# Side-chain swaps in a minibinder against an Anaeromyxobacter protein

The binder covers a surface with an exposed strand edge, a neighbouring patch rich in nonpolar side chains, and several charged residues around them. This surface belongs to the bacterio-opsin linked product from Anaeromyxobacter, and the sequence used may be a single domain of that protein.

Target sequence: MIGITRSIAIRAPAERVFAHLSEPGNLLEIWPSLVAVRNAEVGDDGRHAFDWTYRMAGLPFRGHCDTTAVVPGRSREDHNSGGIPSTFRWRFEPAAEGTNVELAIEYEVPGIVQIVAGAALRAMNEREADALLANLKARMESGQVPVRRGG

Starting minibinder, 78 residues: RRRRLNYVADPNNPGRYIEVDDVEDDDVDESMYERALVRALRTLLRVPADSPRFADALGRAAPILIYLRRERRRRRRR

Predicted starting complex, target first:
């Protein structure tokens, strides 16, 4: 098990940040390795389910994401199967000038892989998470016209 | 339209996405993953262990190995 926690301050209302992340297509704009989303379904409370394709080292890795818990506008938990199984736990804490966003991720890696490659995997995924959060911040703070389908 | 939607990165607008009717599957096979694993391992042999390139190669190799091992177990059970 490899766990990472990252956070960022975003100058946007928590409800708007939560809503943005609830739309699976929007993830393609912020998640560097994500290249495709298939069969996406979104529920009224922001729950979603979809198939995803990551690209790493020129190779596709496919998986599926299901939301396992939601407090609308405040937190969500999403489970990924396929690839390296993982759980993404998001918290959106309102603050005076926006939202403090925390992302905690747990990866289920085989024990021997954790011993041999755990530090490298942690560092690699920390960089991906930092980029994800920075891209989210940039999107939420642009303040112009929101980019919808097909741009 | 159907209740299920597909999206891909917009090839004409970096950082944007578009809705599509179908997502084209990549035409890859197991040998491409094996070659990528070999390339990552060769990098590990060629670069200093305390370098960023070593860590990057190790970070690539591990997911590929996990994928290949899982795929081989699935095929044996079919």
């Amino acid at each position: 098990m490899i766990g990472i926690t990252r956070s960022i301050a975003i100058r946007a209302p928590a409800e708007r940040v939560f809503a943005h992340l609830s739309e699976p297509g929007n993830l393609l704009e912020i998640w560097p390795s994500l290249v495709a989303v298939r069969n996406a379904e979104v529920g009224d409370d922001g729950r979603h389910a979809f198939d995803w394709t990551y690209r790493m080292a020129g190779l596709p890795f496919r998986g599926h994401c299901d939301t396992t818990a939601v407090v609308p506008g405040r937190s969500r938990e999403d489970h990924n199967s396929g690839g390296i199984p993982s759980t993404f736990r998001w918290r959106f804490e309102p603050a005076a000038e926006g939202t403090n966003v925390e992302l905690a991720i747990e990866y289920e890696v085989p024990g021997i892989v954790q011993i041999v490659a755990g530090a490298a995997l942690r560092a690699m995924n920390e960089r991906e998470a930092d980029a994800l959060l920075a891209n989210l911040k940039a999107r939420m703070e642009s303040g112009q016209v929101p980019v919808r389908r097909g741009g | 339209r159907r209740r299920r939607l597909n999206y891909v990165a917009d090839p004409n607008n970096p950082g944007r996405y578009i809705e599509v009717d179908d997502v084209e599957d990549d035409d890859v096979d197991e040998s491409m993953y094996e070659r990528a694993l070999v390339r990552a391992l060769r990098t590990l042999l060629r670069v200093p262990a305390d370098s960023p390139r070593f860590a990057d190669a190790l970070g690539r190799a591990a997911p590929i190995l996990i994928y290949l091992r899982r795929e081989r177990r699935r095929r044996r059970r079919r």

All structures here are predictions, and every statement about binding is computed from them rather than measured. Each trial alters the current lead, meaning the best design so far, and is compared with it. Swaps are always in the binder.

## Trial 1: Y to F at position 17

Y17, in the binder's second strand, lies against target G25, N26, L28 and E29 and hydrogen-bonds to N26. The variant is expected to be a weaker binder. F17 keeps the packing and makes a backbone hydrogen bond to target E29, but the bond to N26 disappears, suggesting that the tyrosine hydroxyl matters.

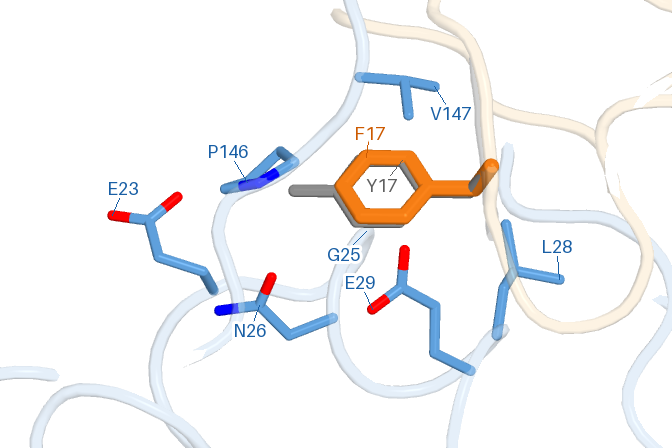
Y to F at position 17 near target G25, N26, L28 and E29, with the old side chain gray, the new one orange and target residues blue. Each close-up shows one of several predicted models, with close polar atoms joined by dashes; the text counts only contacts that most of the models share.

## Trial 2: G to I at position 59

G59, in the second helix, only grazes target A120, L121 and M124. A weaker binder is predicted. I59 meets target L121 and M124, but other contacts are lost, including the salt bridge from binder D56 to target R127. The branched side chain probably displaces a closely seated helix.

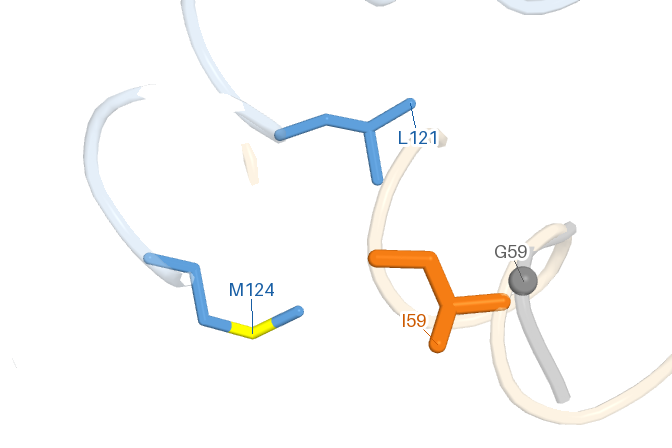
G to I at position 59 beside target L121 and M124, with the old binder overlaid on the new pose.

## Trial 3: I to S at position 18

I18, in the second strand, has no lasting contact with the target. Expected binding is about the same, and the swap is not kept. S18 makes no steady contact either, which may explain the tolerance.

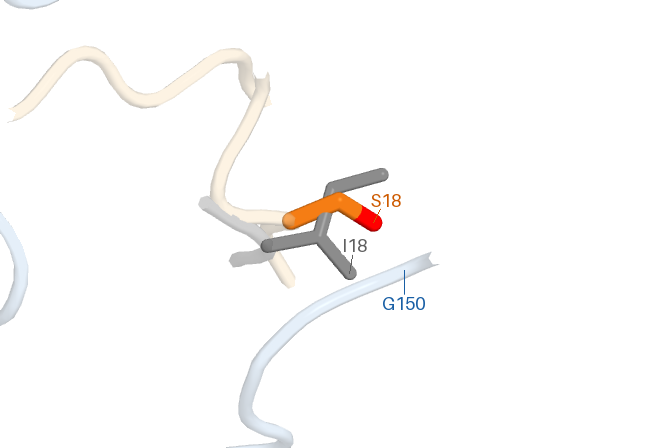
I to S at position 18, shown with target G150.

## Trial 4: M to F at position 32

M32, in the first helix, rests on target L59. This swap is expected to give a weaker binder. F32 still touches L59, and the contacts offer no clear explanation.

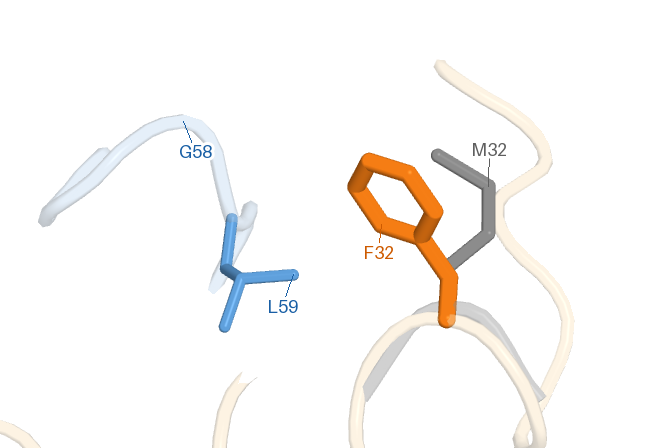
M to F at position 32 near target G58 and L59.

## Trial 5: R to A at position 4

R4, just before the first strand, touches target N39 and forms a salt bridge with E41. The prediction hardly changes, and the lead stands. A4 retains only the N39 contact, so this salt bridge appears dispensable.

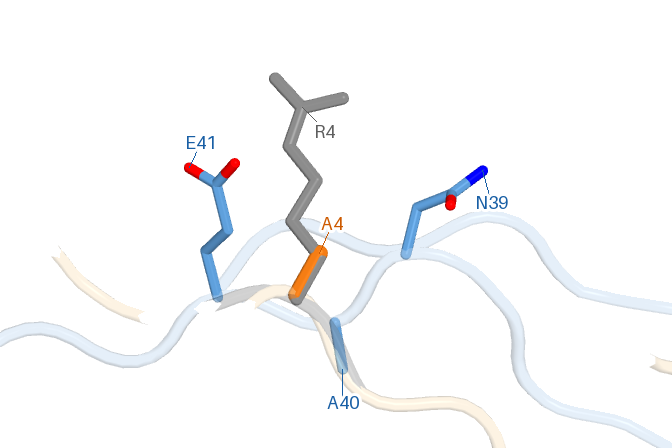
R to A at position 4 near target N39, A40 and E41.

## Trial 6: V to D at position 28

V28, a loop residue, sits against target P60. The result is expected to be a weaker binder. D28 pairs with target R62 but gives up P60, and binder D26 loses its salt bridge to target R55. The added charge apparently fails to repay those losses.

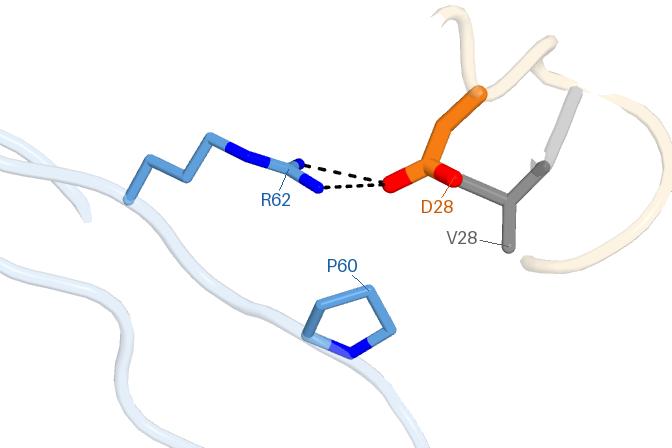
V to D at position 28 near target P60 and R62.

## Trial 7: E to L at position 19 and A to E at position 62

E19, in the second strand, has no steady target contact, while A62, in the second helix, touches target L121. Together the swaps yield a weaker predicted binder. L19 stays clear of the target, and E62 contacts target I84 instead of L121. A charge among nonpolar residues is a plausible cause, though neither swap is tested alone.

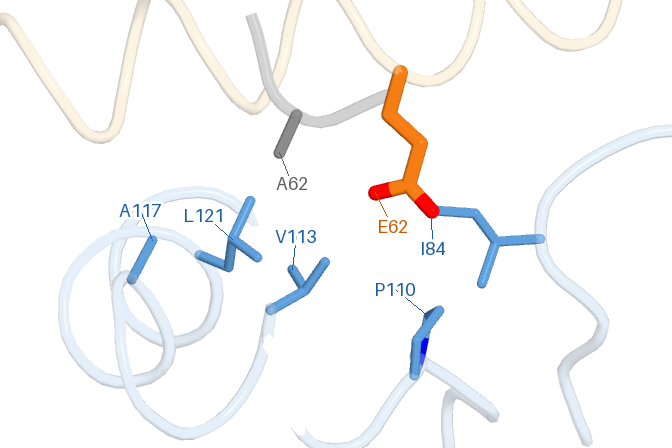
A to E at position 62 near target I84, V113, A117 and L121.

## Trial 8: Y to W at position 7

Y7, in the first strand, hydrogen-bonds to target E23, touches G25 and V37, and pairs with the V37 backbone. The tryptophan variant is expected to be a weaker binder. W7 additionally reaches target P24, L28 and A40, but the E23 bond is gone and binder Y17 no longer packs against target N26. The larger ring may disturb its neighbour.

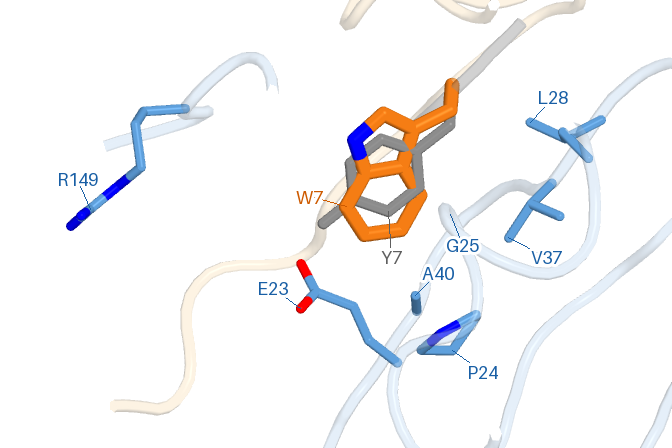
Y to W at position 7 among target E23, P24, G25, L28, V37 and A40.

## Trial 9: P to H at position 63

P63, within the second helix, contacts target M56, I84 and L121. The variant is expected to be a stronger binder and becomes the current lead. H63 keeps M56 and I84 and exchanges L121 for F61 and M124. Binder Y67 also gains a hydrogen bond to the backbone of target R62, and binder R70 reaches target P85. A flat ring probably fills this pocket better, and removing proline may relax the helix.

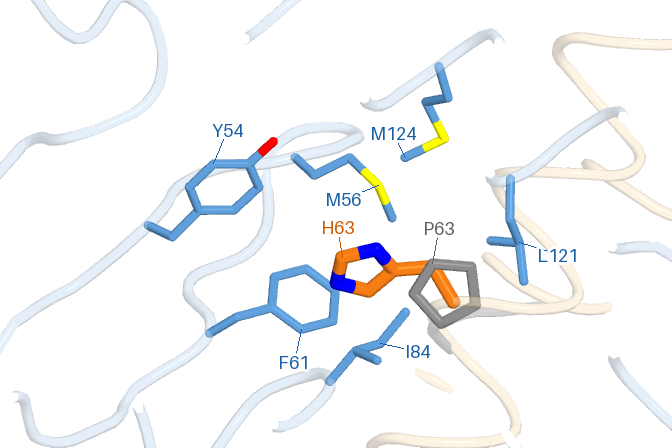
P to H at position 63 among target M56, F61, I84, L121 and M124.

## Trial 10: G to S at position 15 and H to Y at position 63

The backbone of loop residue G15 hydrogen-bonds to target R139, and H63 contacts target M56, F61, I84 and M124. Predicted binding is essentially level, so neither swap is kept. S15 preserves the backbone bond, while Y63 retains the pocket contacts and adds target G83. The pocket seems to have room for another ring.

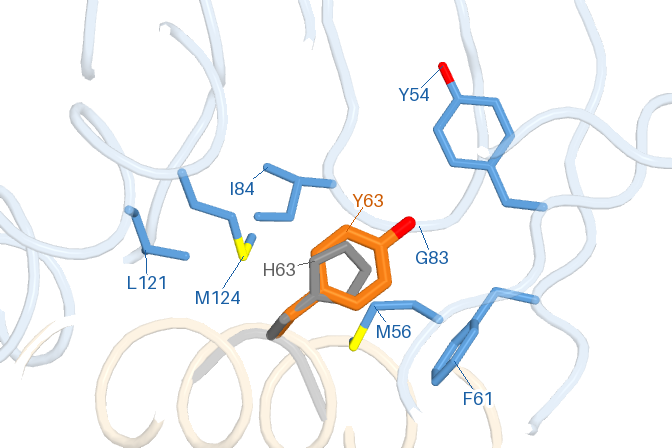
H to Y at position 63 among target M56, F61, G83, I84 and M124.

## Trial 11: A to M at position 62 and I to L at position 66

In the second helix, A62 touches target L121, and I66 touches target I84, P110 and V113. The pair is expected to bind about as well as the current lead, which stays. M62 extends to target V113 and A117, and L66 keeps the same partners. This stretch appears to accept different nonpolar side chains.

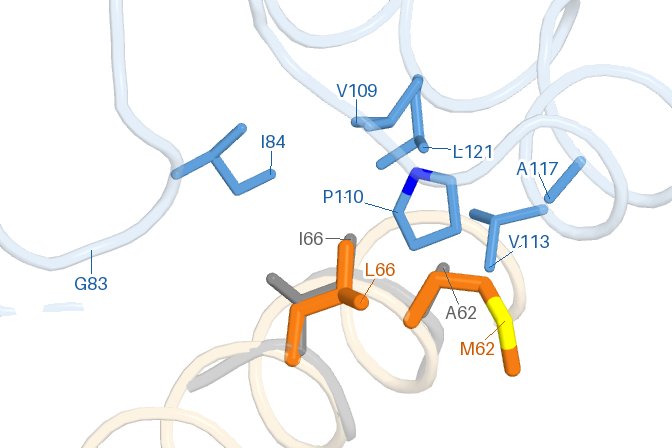
A to M at position 62 and I to L at position 66 near target I84, P110, V113, A117 and L121.

## Trial 12: D to E at position 26

D26, in a loop, forms a salt bridge with target R55 and rests on P60. No real change in binding is predicted, and D26 remains. E26 makes both contacts, although binder D25 loses its bridge to target R62. Either acid seems to serve.

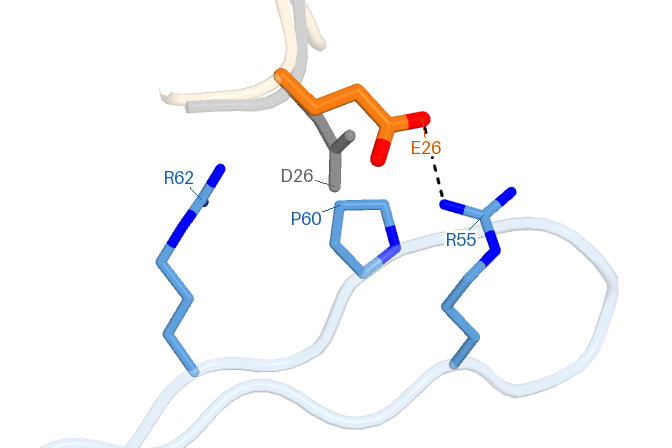
D to E at position 26 near target R55, P60 and R62.

## Trial 13: A to K at position 9 and G to V at position 15

A9, in the first strand, pairs with the backbone of target V35, and the G15 backbone bonds to target R139. Expected binding stays much the same, and both swaps are dropped. K9 instead touches target L28 and hydrogen-bonds to the backbones of W31, P32 and L34, perhaps an even exchange. V15 keeps the R139 bond, which needs no particular side chain.

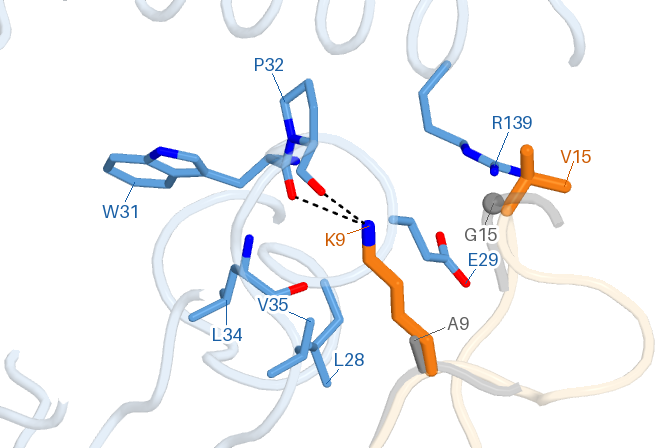
A to K at position 9 and G to V at position 15, with target L28, W31, P32, L34, V35 and R139.

## Trial 14: Y to K at position 7

Y7 contacts target E23, G25 and V37. With lysine, the design is expected to be a weaker binder. K7 forms a salt bridge with E23 and keeps the backbone pairing, but no longer packs against V37, and binder Y17 loses its hold on target N26. Both replacements at position 7 unsettle Y17, suggesting that the two tyrosines work together.

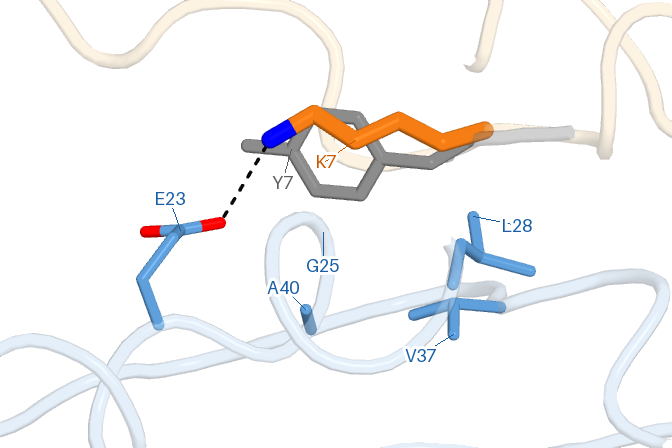
Y to K at position 7 near target E23, G25 and V37.

## Trial 15: L to H at position 5 and H to F at position 63

L5, in the first strand, pairs with the backbone of target N39 and A40, while H63 contacts target M56, F61, I84 and M124. A stronger binder is expected, and both swaps enter the current lead. H5 maintains the pairing, and F63 adds target Y54 to the pocket contacts. A wholly nonpolar ring may suit this pocket better than histidine or tyrosine, but the gain cannot be assigned to one swap.

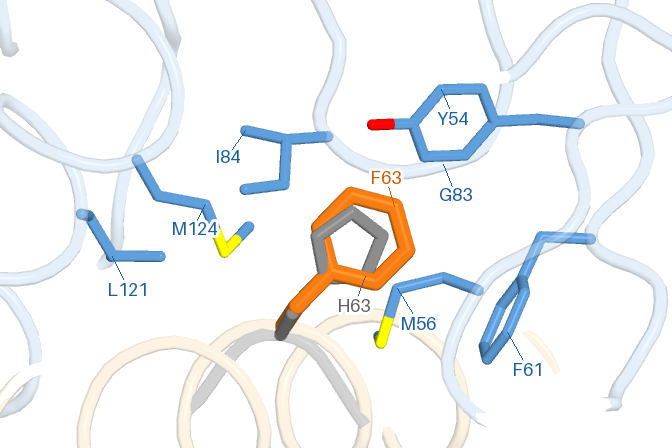
H to F at position 63 among target Y54, M56, F61, I84 and M124.

## Trial 16: H to E at position 5 and Y to F at position 17

H5 pairs with the backbone of target N39 and A40. Y17 lies against target G25, N26, L28, E29 and V147 and hydrogen-bonds to N26. The combination is expected to be a weaker binder. E5 preserves the pairing, whereas F17 loses the N26 bond and the V147 contact. Trial 1 points to the missing hydroxyl, although E5 may contribute.

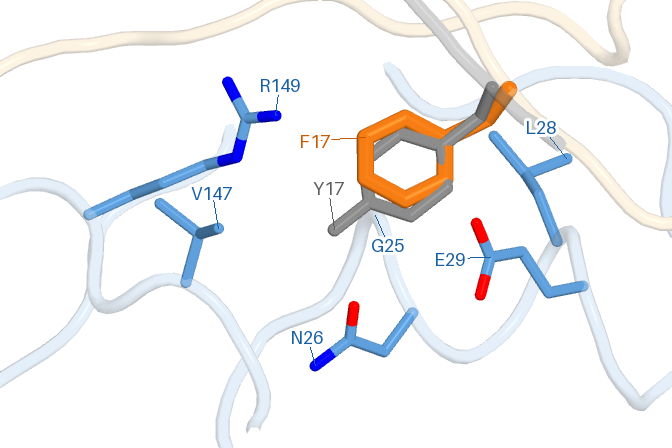
Y to F at position 17 near target G25, N26, L28, E29 and V147.

## Trial 17: N to L at position 6

N6, in the first strand, hydrogen-bonds to the backbone of target N39. The variant is expected to be a far weaker binder. L6 makes no steady contact, binder R4 lets go of target E41, and binder H5 loses its backbone bond to target A40. The asparagine amide probably secures this end of the strand pairing, which leucine cannot do.

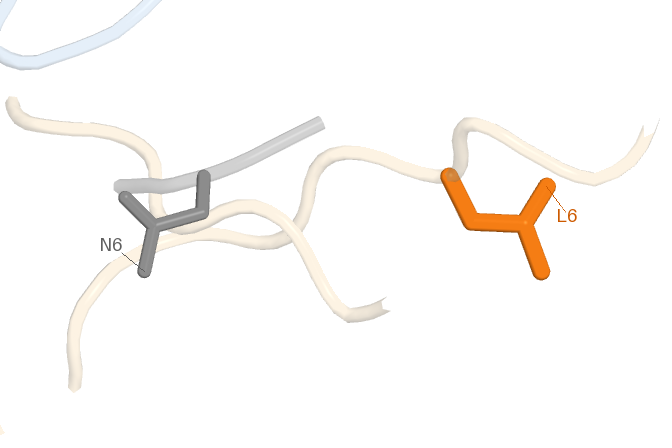
N to L at position 6, with the old binder overlaid on the new pose and no target residue near enough to draw.

## The resulting design

The best design comes from trial 15 and differs from the start by L to H at position 5 and P to F at position 63. It is expected to be a far stronger binder than the starting design, and its interface is predicted with confidence.

Final sequence: RRRRHNYVADPNNPGRYIEVDDVEDDDVDESMYERALVRALRTLLRVPADSPRFADALGRAAFILIYLRRERRRRRRR

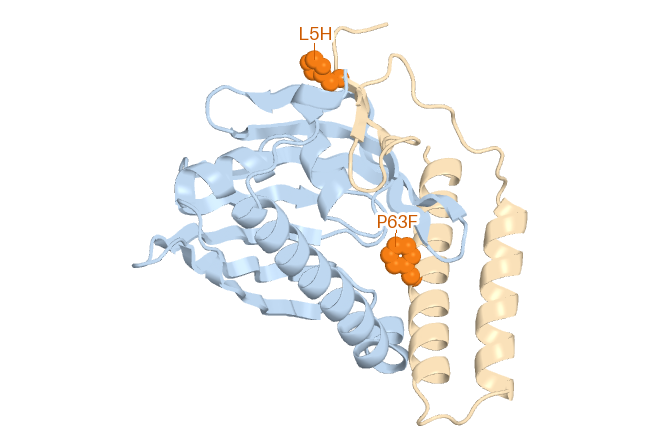
The final complex, with the target pale blue, the binder pale orange and the side chains that differ from the start as orange spheres.

## What this target wants from a binder

The predictions favor a strand paired with the target's edge at V37, N39 and A40. Binder N6 supplies a side-chain hydrogen bond there, and tyrosines at positions 7 and 17 cover the area around target G25, with Y17 bonding to target N26.

On the second helix, they favor a ring at position 63 in the pocket of target Y54, M56, F61, I84 and M124, with phenylalanine in the best design. Glycine is preferred to isoleucine at position 59, and nonpolar residues suit positions 62 and 66. Between the strands and this helix, the models support an acid at position 26 facing target R55, valine at 28 against target P60, and methionine at 32 against target L59. Binder positions 4, 9, 15 and 18 appear tolerant.

The predictions argue against removing the polar groups of binder N6 or Y17, replacing Y7 with tryptophan or lysine, adding bulk at 32 or 59, and placing an acid at 28 or, less certainly, at 62. A new contact or salt bridge is no assurance of better predicted binding, particularly when it costs an existing one.